# Reading the interface between a minibinder and UMP-CMP kinase

Target, a eukaryotic UMP-CMP kinase: MTSGAKLSNDDITVVFVLGGPGSGKGTQCEKLVQDFGFVHLSAGDLLREEQQRPGSEYGELIQNCLKEGKIVPMEVTVGLLEKAMIENDSNRFLIDGFPRQIDQALAFEKEVVKSTFIIYFECSEEVMLKRLLKRGETSGRVDDNAETIKKRFKTFLELSYPVVEHFRTQGKVKTIPSEDGVDEVYAKVKPIFTELFEQK

Starting design, an 87-residue minibinder: ESERDLIRRTAEAMLRLLKAVESDKHRELREQFIRAFEDALERMDRGDPEAAERLRFVLILLYIMMDDDELDEWFEEGEEEERRRRQ

Predicted structure:
């Protein structure tokens, strides 16, 4: 019963790549493209390109969401990803920057294809801050430099929209510490994909 | 209330940094976000009961539309411009 989803997991590998500012996930995606032939799709790129496309119905919708302070409907992002996947002649996709909300994840898996797994780039400072915020121990004296703002923004979104935890309850999350250098982090990433493609 | 304060402080810090960025890359979109943050913060100051949720959605939309590397560039450019103005 795959008629509700337009693509089949039997033929396609789809990996969601998650992490926040400072995680270095873009560089890791580039290496995966190089080593495994993934097509790298960025949800942010697709949305920005669509907003700039003259006459775009989605572009007008995105602009109205900004004006009214509303979330872009998940069907916009899901639709753009599906179109890009269909237009690319590939069976291997890295989807970067998506999902960022649980309903996006649910809609994609219902209407497009189920993800193979999620790779999540996490740092120890993020884990510590999440624990402190859950206990209400965050001080108002945090330095307001860019690093502090990035951590505050990332922590706010992850605590408010626990997409990673949704997939973790399904056993689909591969968590990678992202604090080390690019090559050291990739040494942890590459074996996951080597094993994946050796078994299928 | 504590979540409301977090949302507000995050939005105010983000707005300050976005206004400091002078790069032409994505300027039009950045200006749209600046206006959206300003409008939502003004509504919050007026006591609009939906202002906090409006700010939340603007933050989420920024997170959706800008990838992490591009946000890093904006954060670094904004902090560098602020540092230069203090000197």
């Amino acid at each position: 019963m795959t008629s509700g989803a337009k693509l089949s997991n039997d033929d396609i590998t789809v990996v969601f790549v998650l992490g926040g500012p400072g995680s270095g996930k873009g560089t890791q995606c580039e290496k995966l493209v190089q080593d495994f032939g993934f097509v790298h799709l960025s949800a942010g790129d697709l949305l920005r390109e669509e907003q700039q496309r003259p006459g775009s119905e989605y572009g007008e919708l995105i602009q109205n969401c900004l004006k009214e302070g509303k979330i872009v409907p998940m069907e916009v992002t899901v639709g753009l990803l599906e179109k890009a996947m269909i237009e690319n002649d590939s069976n291997r996709f890295l989807i970067d920057g998506f999902p960022r909300q649980i309903d996006q994840a649910l809609a994609f898996e219902k209407e497009v294809v189920k993800s193979t797994f999620i790779i999540y780039f996490e740092c120890s400072e993020e884990v510590m801050l999440k624990r402190l915020l859950k206990r209400g121990e965050t001080s108002g004296r945090v330095d307001d430099n860019a690093e502090t703002i990035k951590k505050r923004f990332k922590t706010f979104l992850e605590l408010s929209y626990p997409v990673v935890e949704h997939f973790r309850t399904q056993g689909k999350v591969k968590t990678i510490p992202s604090e080390d250098g690019v090559d050291e982090v990739y040494a942890k990433v590459k074996p996951i994909f080597t094993e994946l493609f050796e078994q299928k | 209330e504590s979540e409301r304060d977090l949302i507000r402080r995050t939005a105010e810090a983000m707005l300050r940094l976005l206004k400091a960025v002078e790069s032409d890359k994505h300027r039009e979109l950045r200006e749209q976000f600046i206006r959206a943050f300003e409008d939502a913060l003004e509504r919050m100051d007026r006591g609009d009961p939906e202002a906090a949720e409006r700010l939340r959605f603007v933050l989420i939309l920024l997170y959706i539309m800008m990838d992490d590397d591009e946000l890093d560039e904006w954060f670094e450019e904004g902090e560098e411009e602020e540092r230069r103005r203090r000197q």

The binder starts with four helices against the kinase. Helix 1 lies along target I149, R152, F153 and F156, and helix 2 meets target R48, Q51 and L66. Helix 3 covers the target's G69 to V72 loop and reaches its R100, while helix 4 sits by target P21, K25 and K150.

All structures and binding outcomes here are computed predictions, and none comes from an experiment. Each variant is made from and compared with the template, the best design so far, which at first is the starting design.

## 1. L29->Y and R56->T

Q: What follows from a larger side chain in helix 2 and a smaller one in helix 3?

A: Predicted binding is weaker. In the template, binder L29 rests against target R48, and binder R56 against target F156 and Y161. The variant cannot be placed reliably, so its contacts are unknown and neither mutation can be singled out.

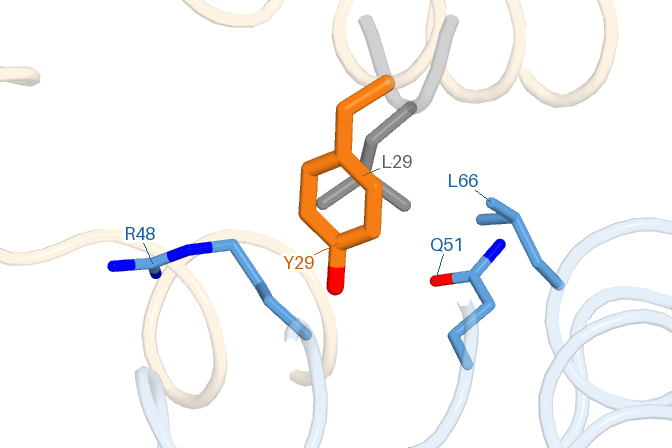
L29->Y near target R48, Q51 and L66, with the old side chain gray, the new one orange and target residues blue. Here and below, any dashes link polar atoms that lie close in one sampled model; the text follows the consensus of the predictions, so the two can differ.

## 2. R56->F and D68->S

Q: How does the binder fare with these charged residues made neutral?

A: It is predicted to bind more weakly. Binder R56 originally lies against target F156 and Y161, while binder D68 touches target G20 and P21 and forms salt bridges with target K25 and R100. Serine cannot supply that charge, a plausible cost, although no dependable model of the new complex is available.

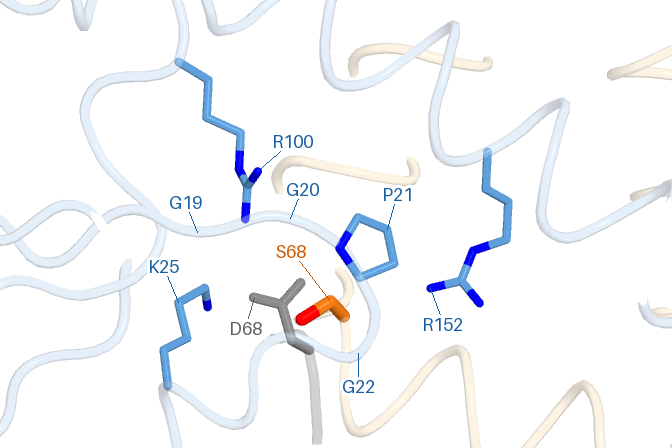
D68->S beside target G20, P21, K25 and R100.

## 3. M66->A and F75->G

Q: What happens when a loop methionine and a helix 4 phenylalanine are cut back?

A: Predicted binding weakens. Binder M66 only grazes the target, but F75 lies against target P21 and K150. Glycine removes that ring and tends to destabilize helices. Either effect could matter, but the variant's placement is too uncertain to tell.

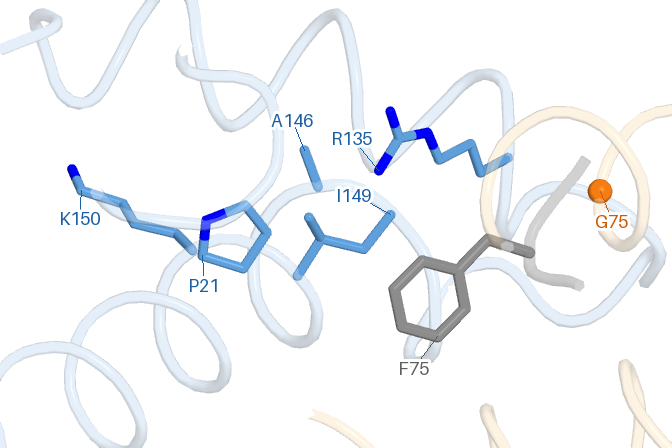
F75->G with target P21, I149 and K150.

## 4. I7->V and R54->S

Q: Does shortening these side chains in helices 1 and 3 change the prediction?

A: Predicted binding stays about the same, and the template is kept. Binder V7 loses the contact I7 has with target F156. Binder S54 gives up the hydrogen bond from R54 to the target's E68 backbone and merely brushes that region. These contacts seem dispensable in this template.

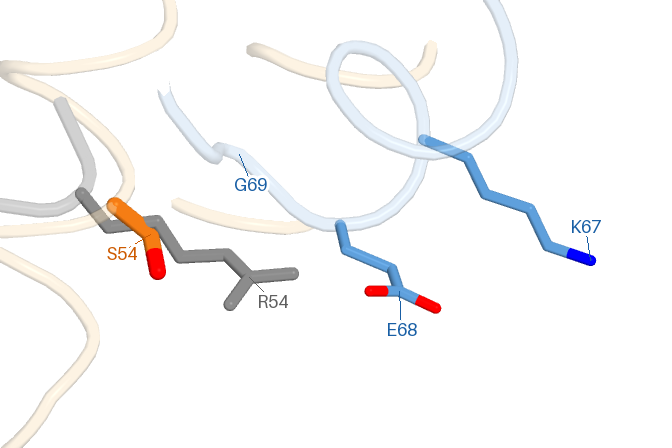
R54->S next to target K67, E68 and G69.

## 5. F57->N and D72->Q

Q: What do amides do in place of an aromatic ring and an acid?

A: Predicted binding is far stronger, and this variant becomes the template. Like F57, binder N57 lies against target G69, K70 and I71, but it adds a hydrogen bond to the backbone of that glycine. A small amide may suit the loop's backbone better than a nonpolar ring. Binder Q72 still touches target P21, but loses the aspartate's salt bridge to target K150 and hydrogen bond to target G22. N57 looks the likelier contributor, though it is not tested alone.

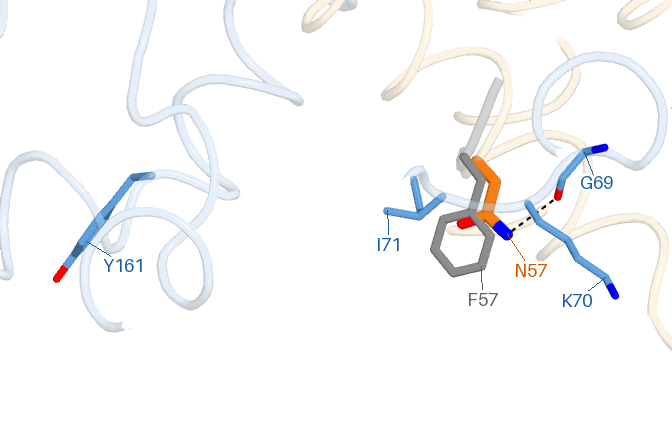
F57->N against target G69, K70 and I71.

## 6. I60->V and Q72->I

Q: What results from trimming position 60 and making position 72 nonpolar?

A: The pair gives stronger predicted binding and is carried forward. Binder V60 keeps the contact with target I71 and also meets target L159, while binder I72 leaves target P21 and hardly touches the kinase. The binder shifts, so its R9 forms a salt bridge and its T10 a hydrogen bond with target E147. The benefit may come from this new seating.

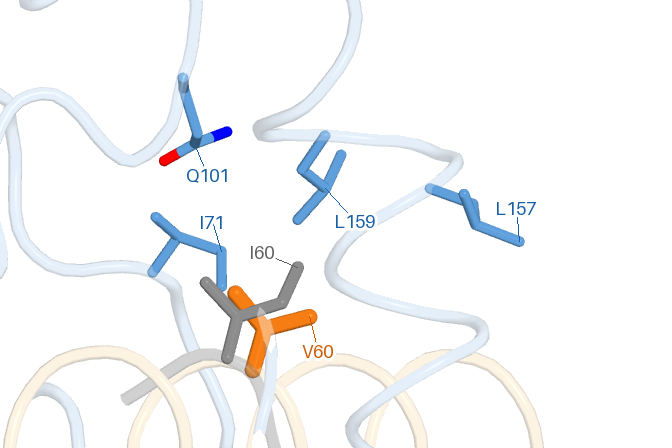
I60->V among target I71, Q101, L157 and L159.

## 7. R16->H and D69->H

Q: How do histidines fare at these positions in helices 1 and 4?

A: Binding is predicted to be weaker. Binder R16 forms a salt bridge with target D144, which the shorter, mostly neutral histidine does not replace. Binder position 69 has no stable contact before or after. The binder also moves and loses its links to target E147, suggesting that helix 1 benefits from pairing with these acids.

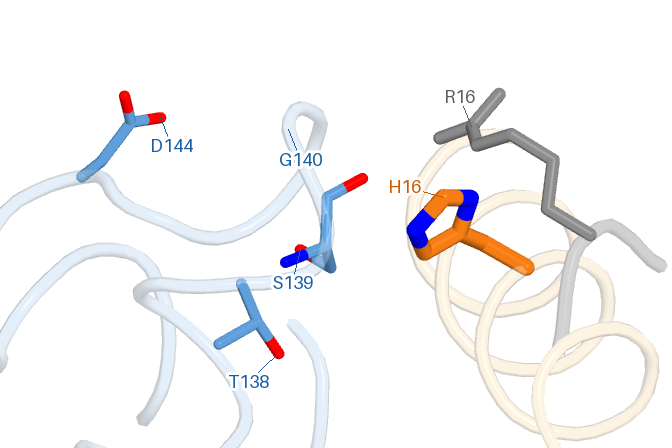
R16->H near target G140 and D144.

## 8. V58->N and Y63->K

Q: What is the effect of an asparagine and a lysine in helix 3?

A: The result is weaker predicted binding. Binder Y63 fits against target R100, T155 and F156 and hydrogen-bonds to target S160. Lysine loses that bond and brings positive charge close to target R100, which probably repels it. Binder N58 gains a hydrogen bond to the target's L66 backbone, where valine makes little contact, but the shifted binder lets go of target E147.

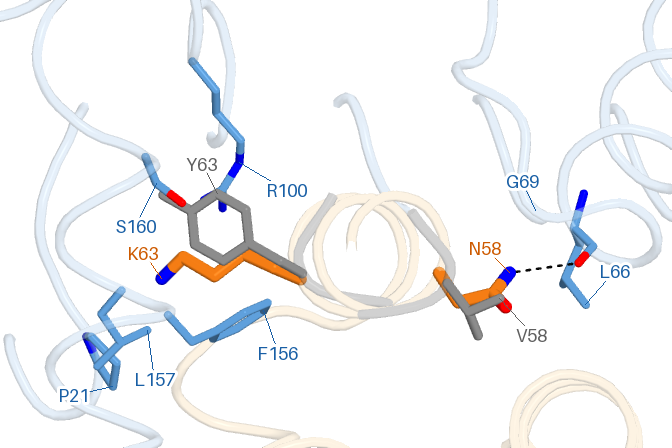
Y63->K and V58->N with target L66, R100, F156 and S160.

## 9. R9->L and D68->A

Q: What if nonpolar residues replace a base in helix 1 and an acid in helix 4?

A: Modelled binding is weaker. Binder L9 cannot keep the arginine's salt bridge with target E147. Binder A68 still touches target P21 but lacks the aspartate's salt bridge with target R152. The binder settles differently, and the lost charge pairing is a likely cause.

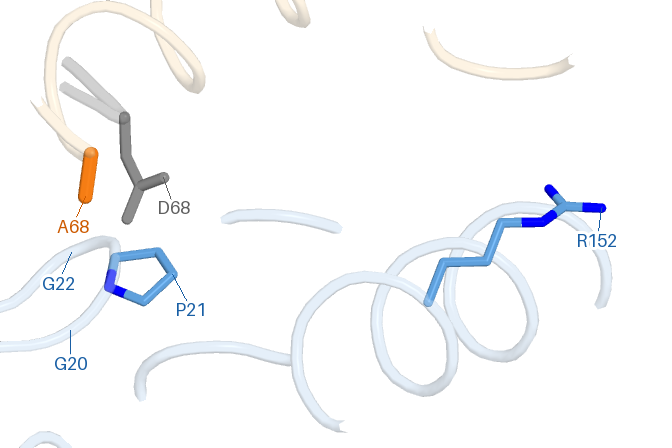
D68->A beside target G20, P21, G22 and R152.

## 10. T10->W and E82->W

Q: How does the interface respond to tryptophans in helices 1 and 4?

A: Predicted binding is essentially unchanged, so neither is kept. Binder W10 preserves the threonine's hydrogen bond to target E147 and contact with target K151, and extends to target K154. Binder W82 loses the glutamate's salt bridge with target R141. The effects may cancel, or each may be small.

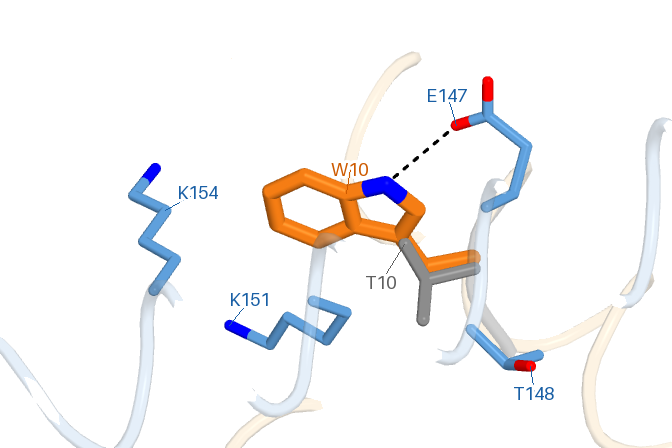
T10->W alongside target E147, K151 and K154.

## 11. M14->I and I72->D

Q: What comes of a branched residue at position 14 and a return to aspartate at 72?

A: Predicted binding strengthens, making this the new template. Binder I14 rests on target T148 just as methionine does. Binder D72 replaces a barely engaged isoleucine and forms a salt bridge with target R152. Binder D67 and D68 also gain salt bridges, with target R48 and K25 respectively. Better charge matching is a reasonable explanation, though I14 may contribute.

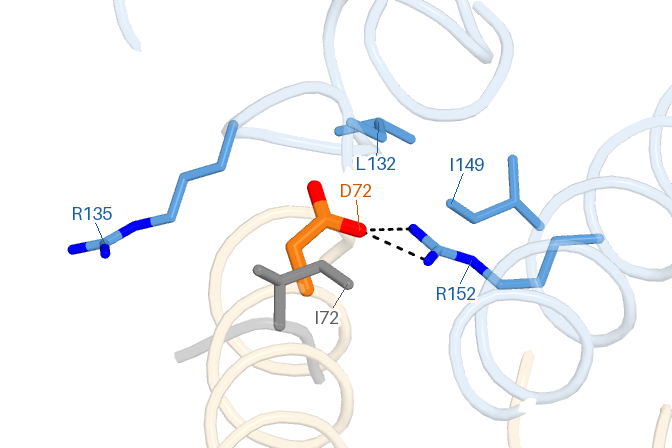
I72->D among target L132, R135, I149 and R152.

## 12. A13->R and D72->Y

Q: How do larger side chains fare at positions 13 and 72?

A: Together they weaken predicted binding. Binder R13 keeps the alanine's contact with target D144 and adds a hydrogen bond to its backbone. Binder Y72 hydrogen-bonds to target E147, but the salt bridge with target R152 is gone. The binder shifts and its T10, I14 and L17 lose packing contacts, losses that apparently outweigh the new bonds.

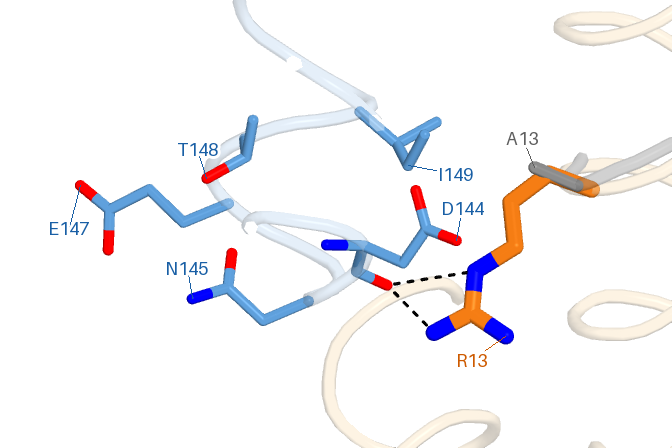
A13->R near target D144, N145 and I149.

## 13. V60->L and D72->V

Q: What happens with leucine at position 60 and valine at 72?

A: This variant has weaker predicted binding. Binder L60 touches target I71 and L159, as valine does. Binder V72 trades the salt bridge with target R152 for contact with target P21, and helix 1 loses packing as the binder moves. The missing charge, the extra bulk at 60, or both could be responsible.

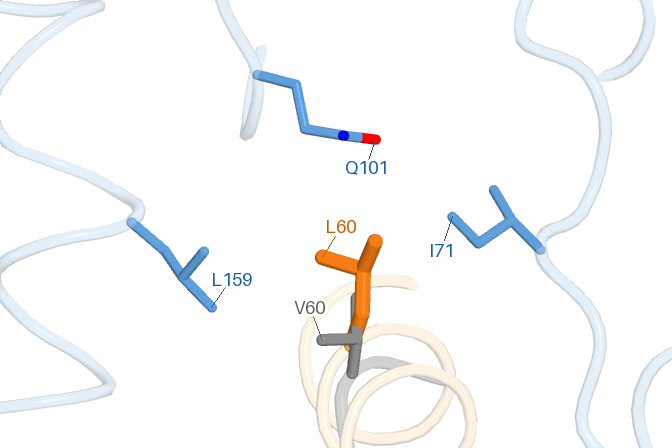
V60->L with target I71, Q101 and L159.

## 14. Q32->F and L59->G

Q: What follows from a phenylalanine in helix 2 and a glycine in helix 3?

A: Predicted binding is far weaker. Binder F32 stays against target L66 and reaches target Q63, but loses the glutamine's hydrogen bond to target Q51. Binder L59 only skims target K151, and glycine has no lasting contact. These changes hardly explain so large a drop; glycine may destabilize helix 3 or the binder's core.

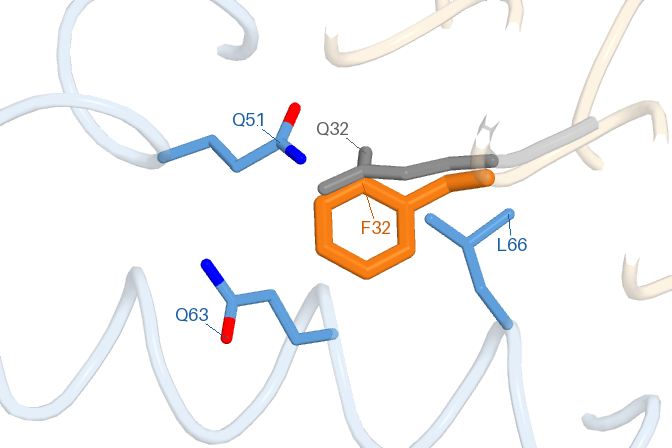
Q32->F beside target Q51, Q63 and L66.

## 15. L61->F and M66->E

Q: What is the effect of a ring in helix 3 and an acid in the following loop?

A: Much weaker binding is predicted. Binder L61 sits against target L66 and V72, and phenylalanine additionally touches target I62 and C65. Binder position 66 makes little contact either way. The binder shifts, and its L17 comes away from target D144 and N145. The ring may be too bulky for the original seating, although an effect of the new charge cannot be excluded.

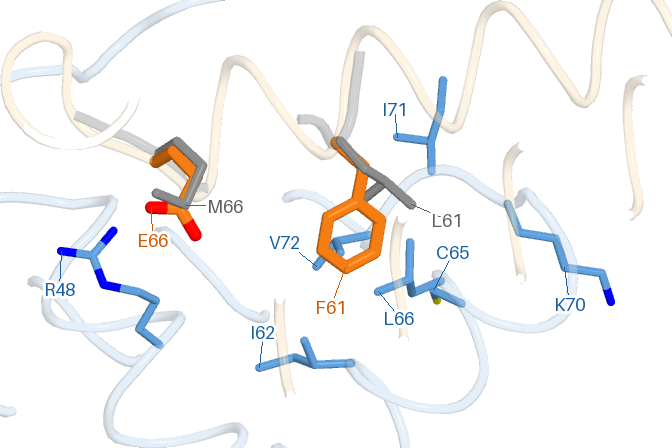
L61->F and M66->E with target R48, I62, C65, L66 and V72.

## 16. E76->N and R86->K

Q: Do these mutations late in helix 4 alter the outcome?

A: Predicted binding holds roughly level, and the template stays. Binder N76 exchanges the glutamate's contact with target K134 for a hydrogen bond to target N145. Binder R86 has no stable contact, while lysine there approaches the like charge of target R141. This stretch appears to tolerate the pair.

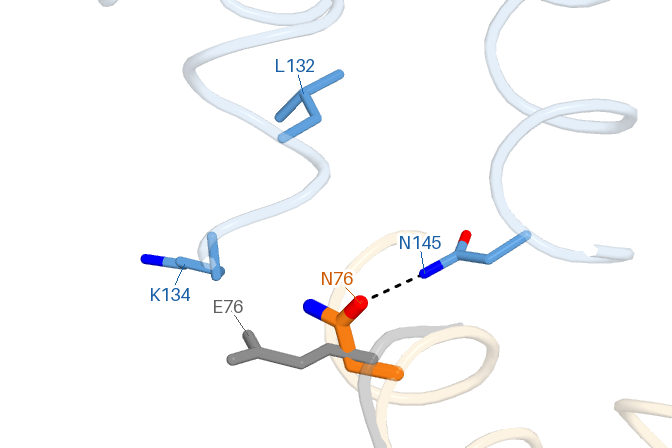
E76->N near target L132, K134 and N145.

## 17. Q32->R and M65->F

Q: How does the binder fare with arginine at position 32 and phenylalanine at 65?

A: Its predicted binding is weaker. Binder R32 loses the hydrogen bond to target Q51, as F32 does in variant 14, which suggests that glutamine is useful here. Binder F65 keeps the methionine's contacts with target L47, I62 and R48. However, binder D67 and D68 lose their salt bridges to target R48 and K25, and either mutation could be the cause.

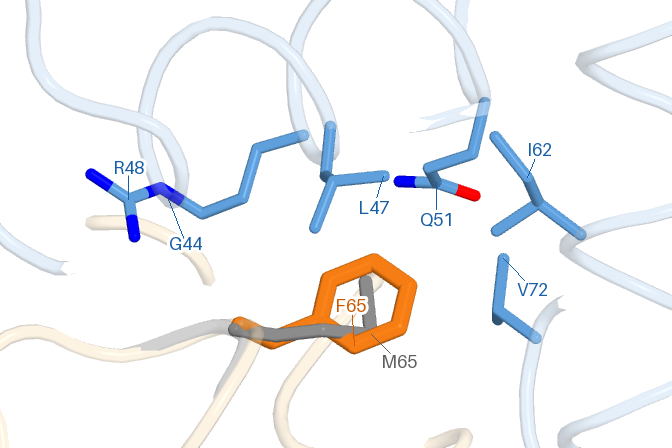
M65->F among target L47, R48 and I62.

## What this target wants from a binder

The best design overall is variant 11: ESERDLIRRTAEAILRLLKAVESDKHRELREQFIRAFEDALERMDRGDPEAAERLRNVLVLLYIMMDDDELDEWFEEGEEEERRRRQ

It differs from the start by M14->I, F57->N and I60->V, with position 72 back at aspartate. Its predicted binding is far stronger than the starting design's, and its interface is modelled with confidence.

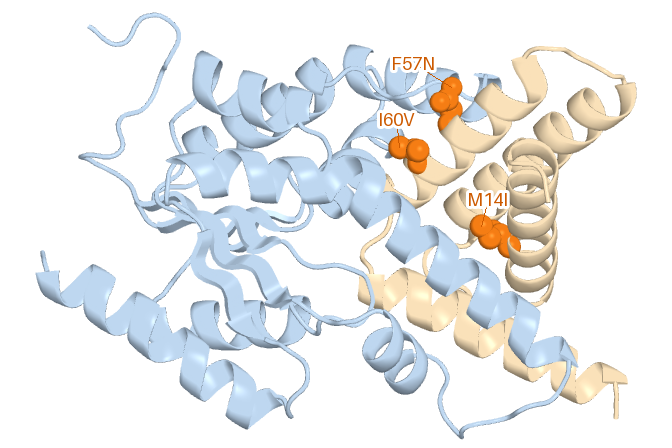
The whole final complex, with the target pale blue, the binder pale orange and side chains that differ from the start as orange spheres.

Because mutations come in pairs, preferences at single positions are inferences. In helix 3, the predictions favor a small hydrogen-bonding residue, N57, at the target's G69 backbone, and modest aliphatic side chains, V60 and L61, against target I71, L159, L66 and V72. They also favor binder Y63 beside target R100 and S160, and binder Q32 as a partner for target Q51.

Around these, the predictions favor matched charges. Binder acids D67, D68 and D72 face target R48, K25 and R152, although variant 5 shows that predicted binding can improve without the acid at 72. Binder R9 and R16 face target E147 and D144.

The predictions disfavor variants that remove those arginines or D68, place a positive charge at 63, enlarge 60 or 61, or put glycine at helical positions 59 or 75. An added contact is not enough in these models when the binder shifts and gives up packing or charge pairing elsewhere.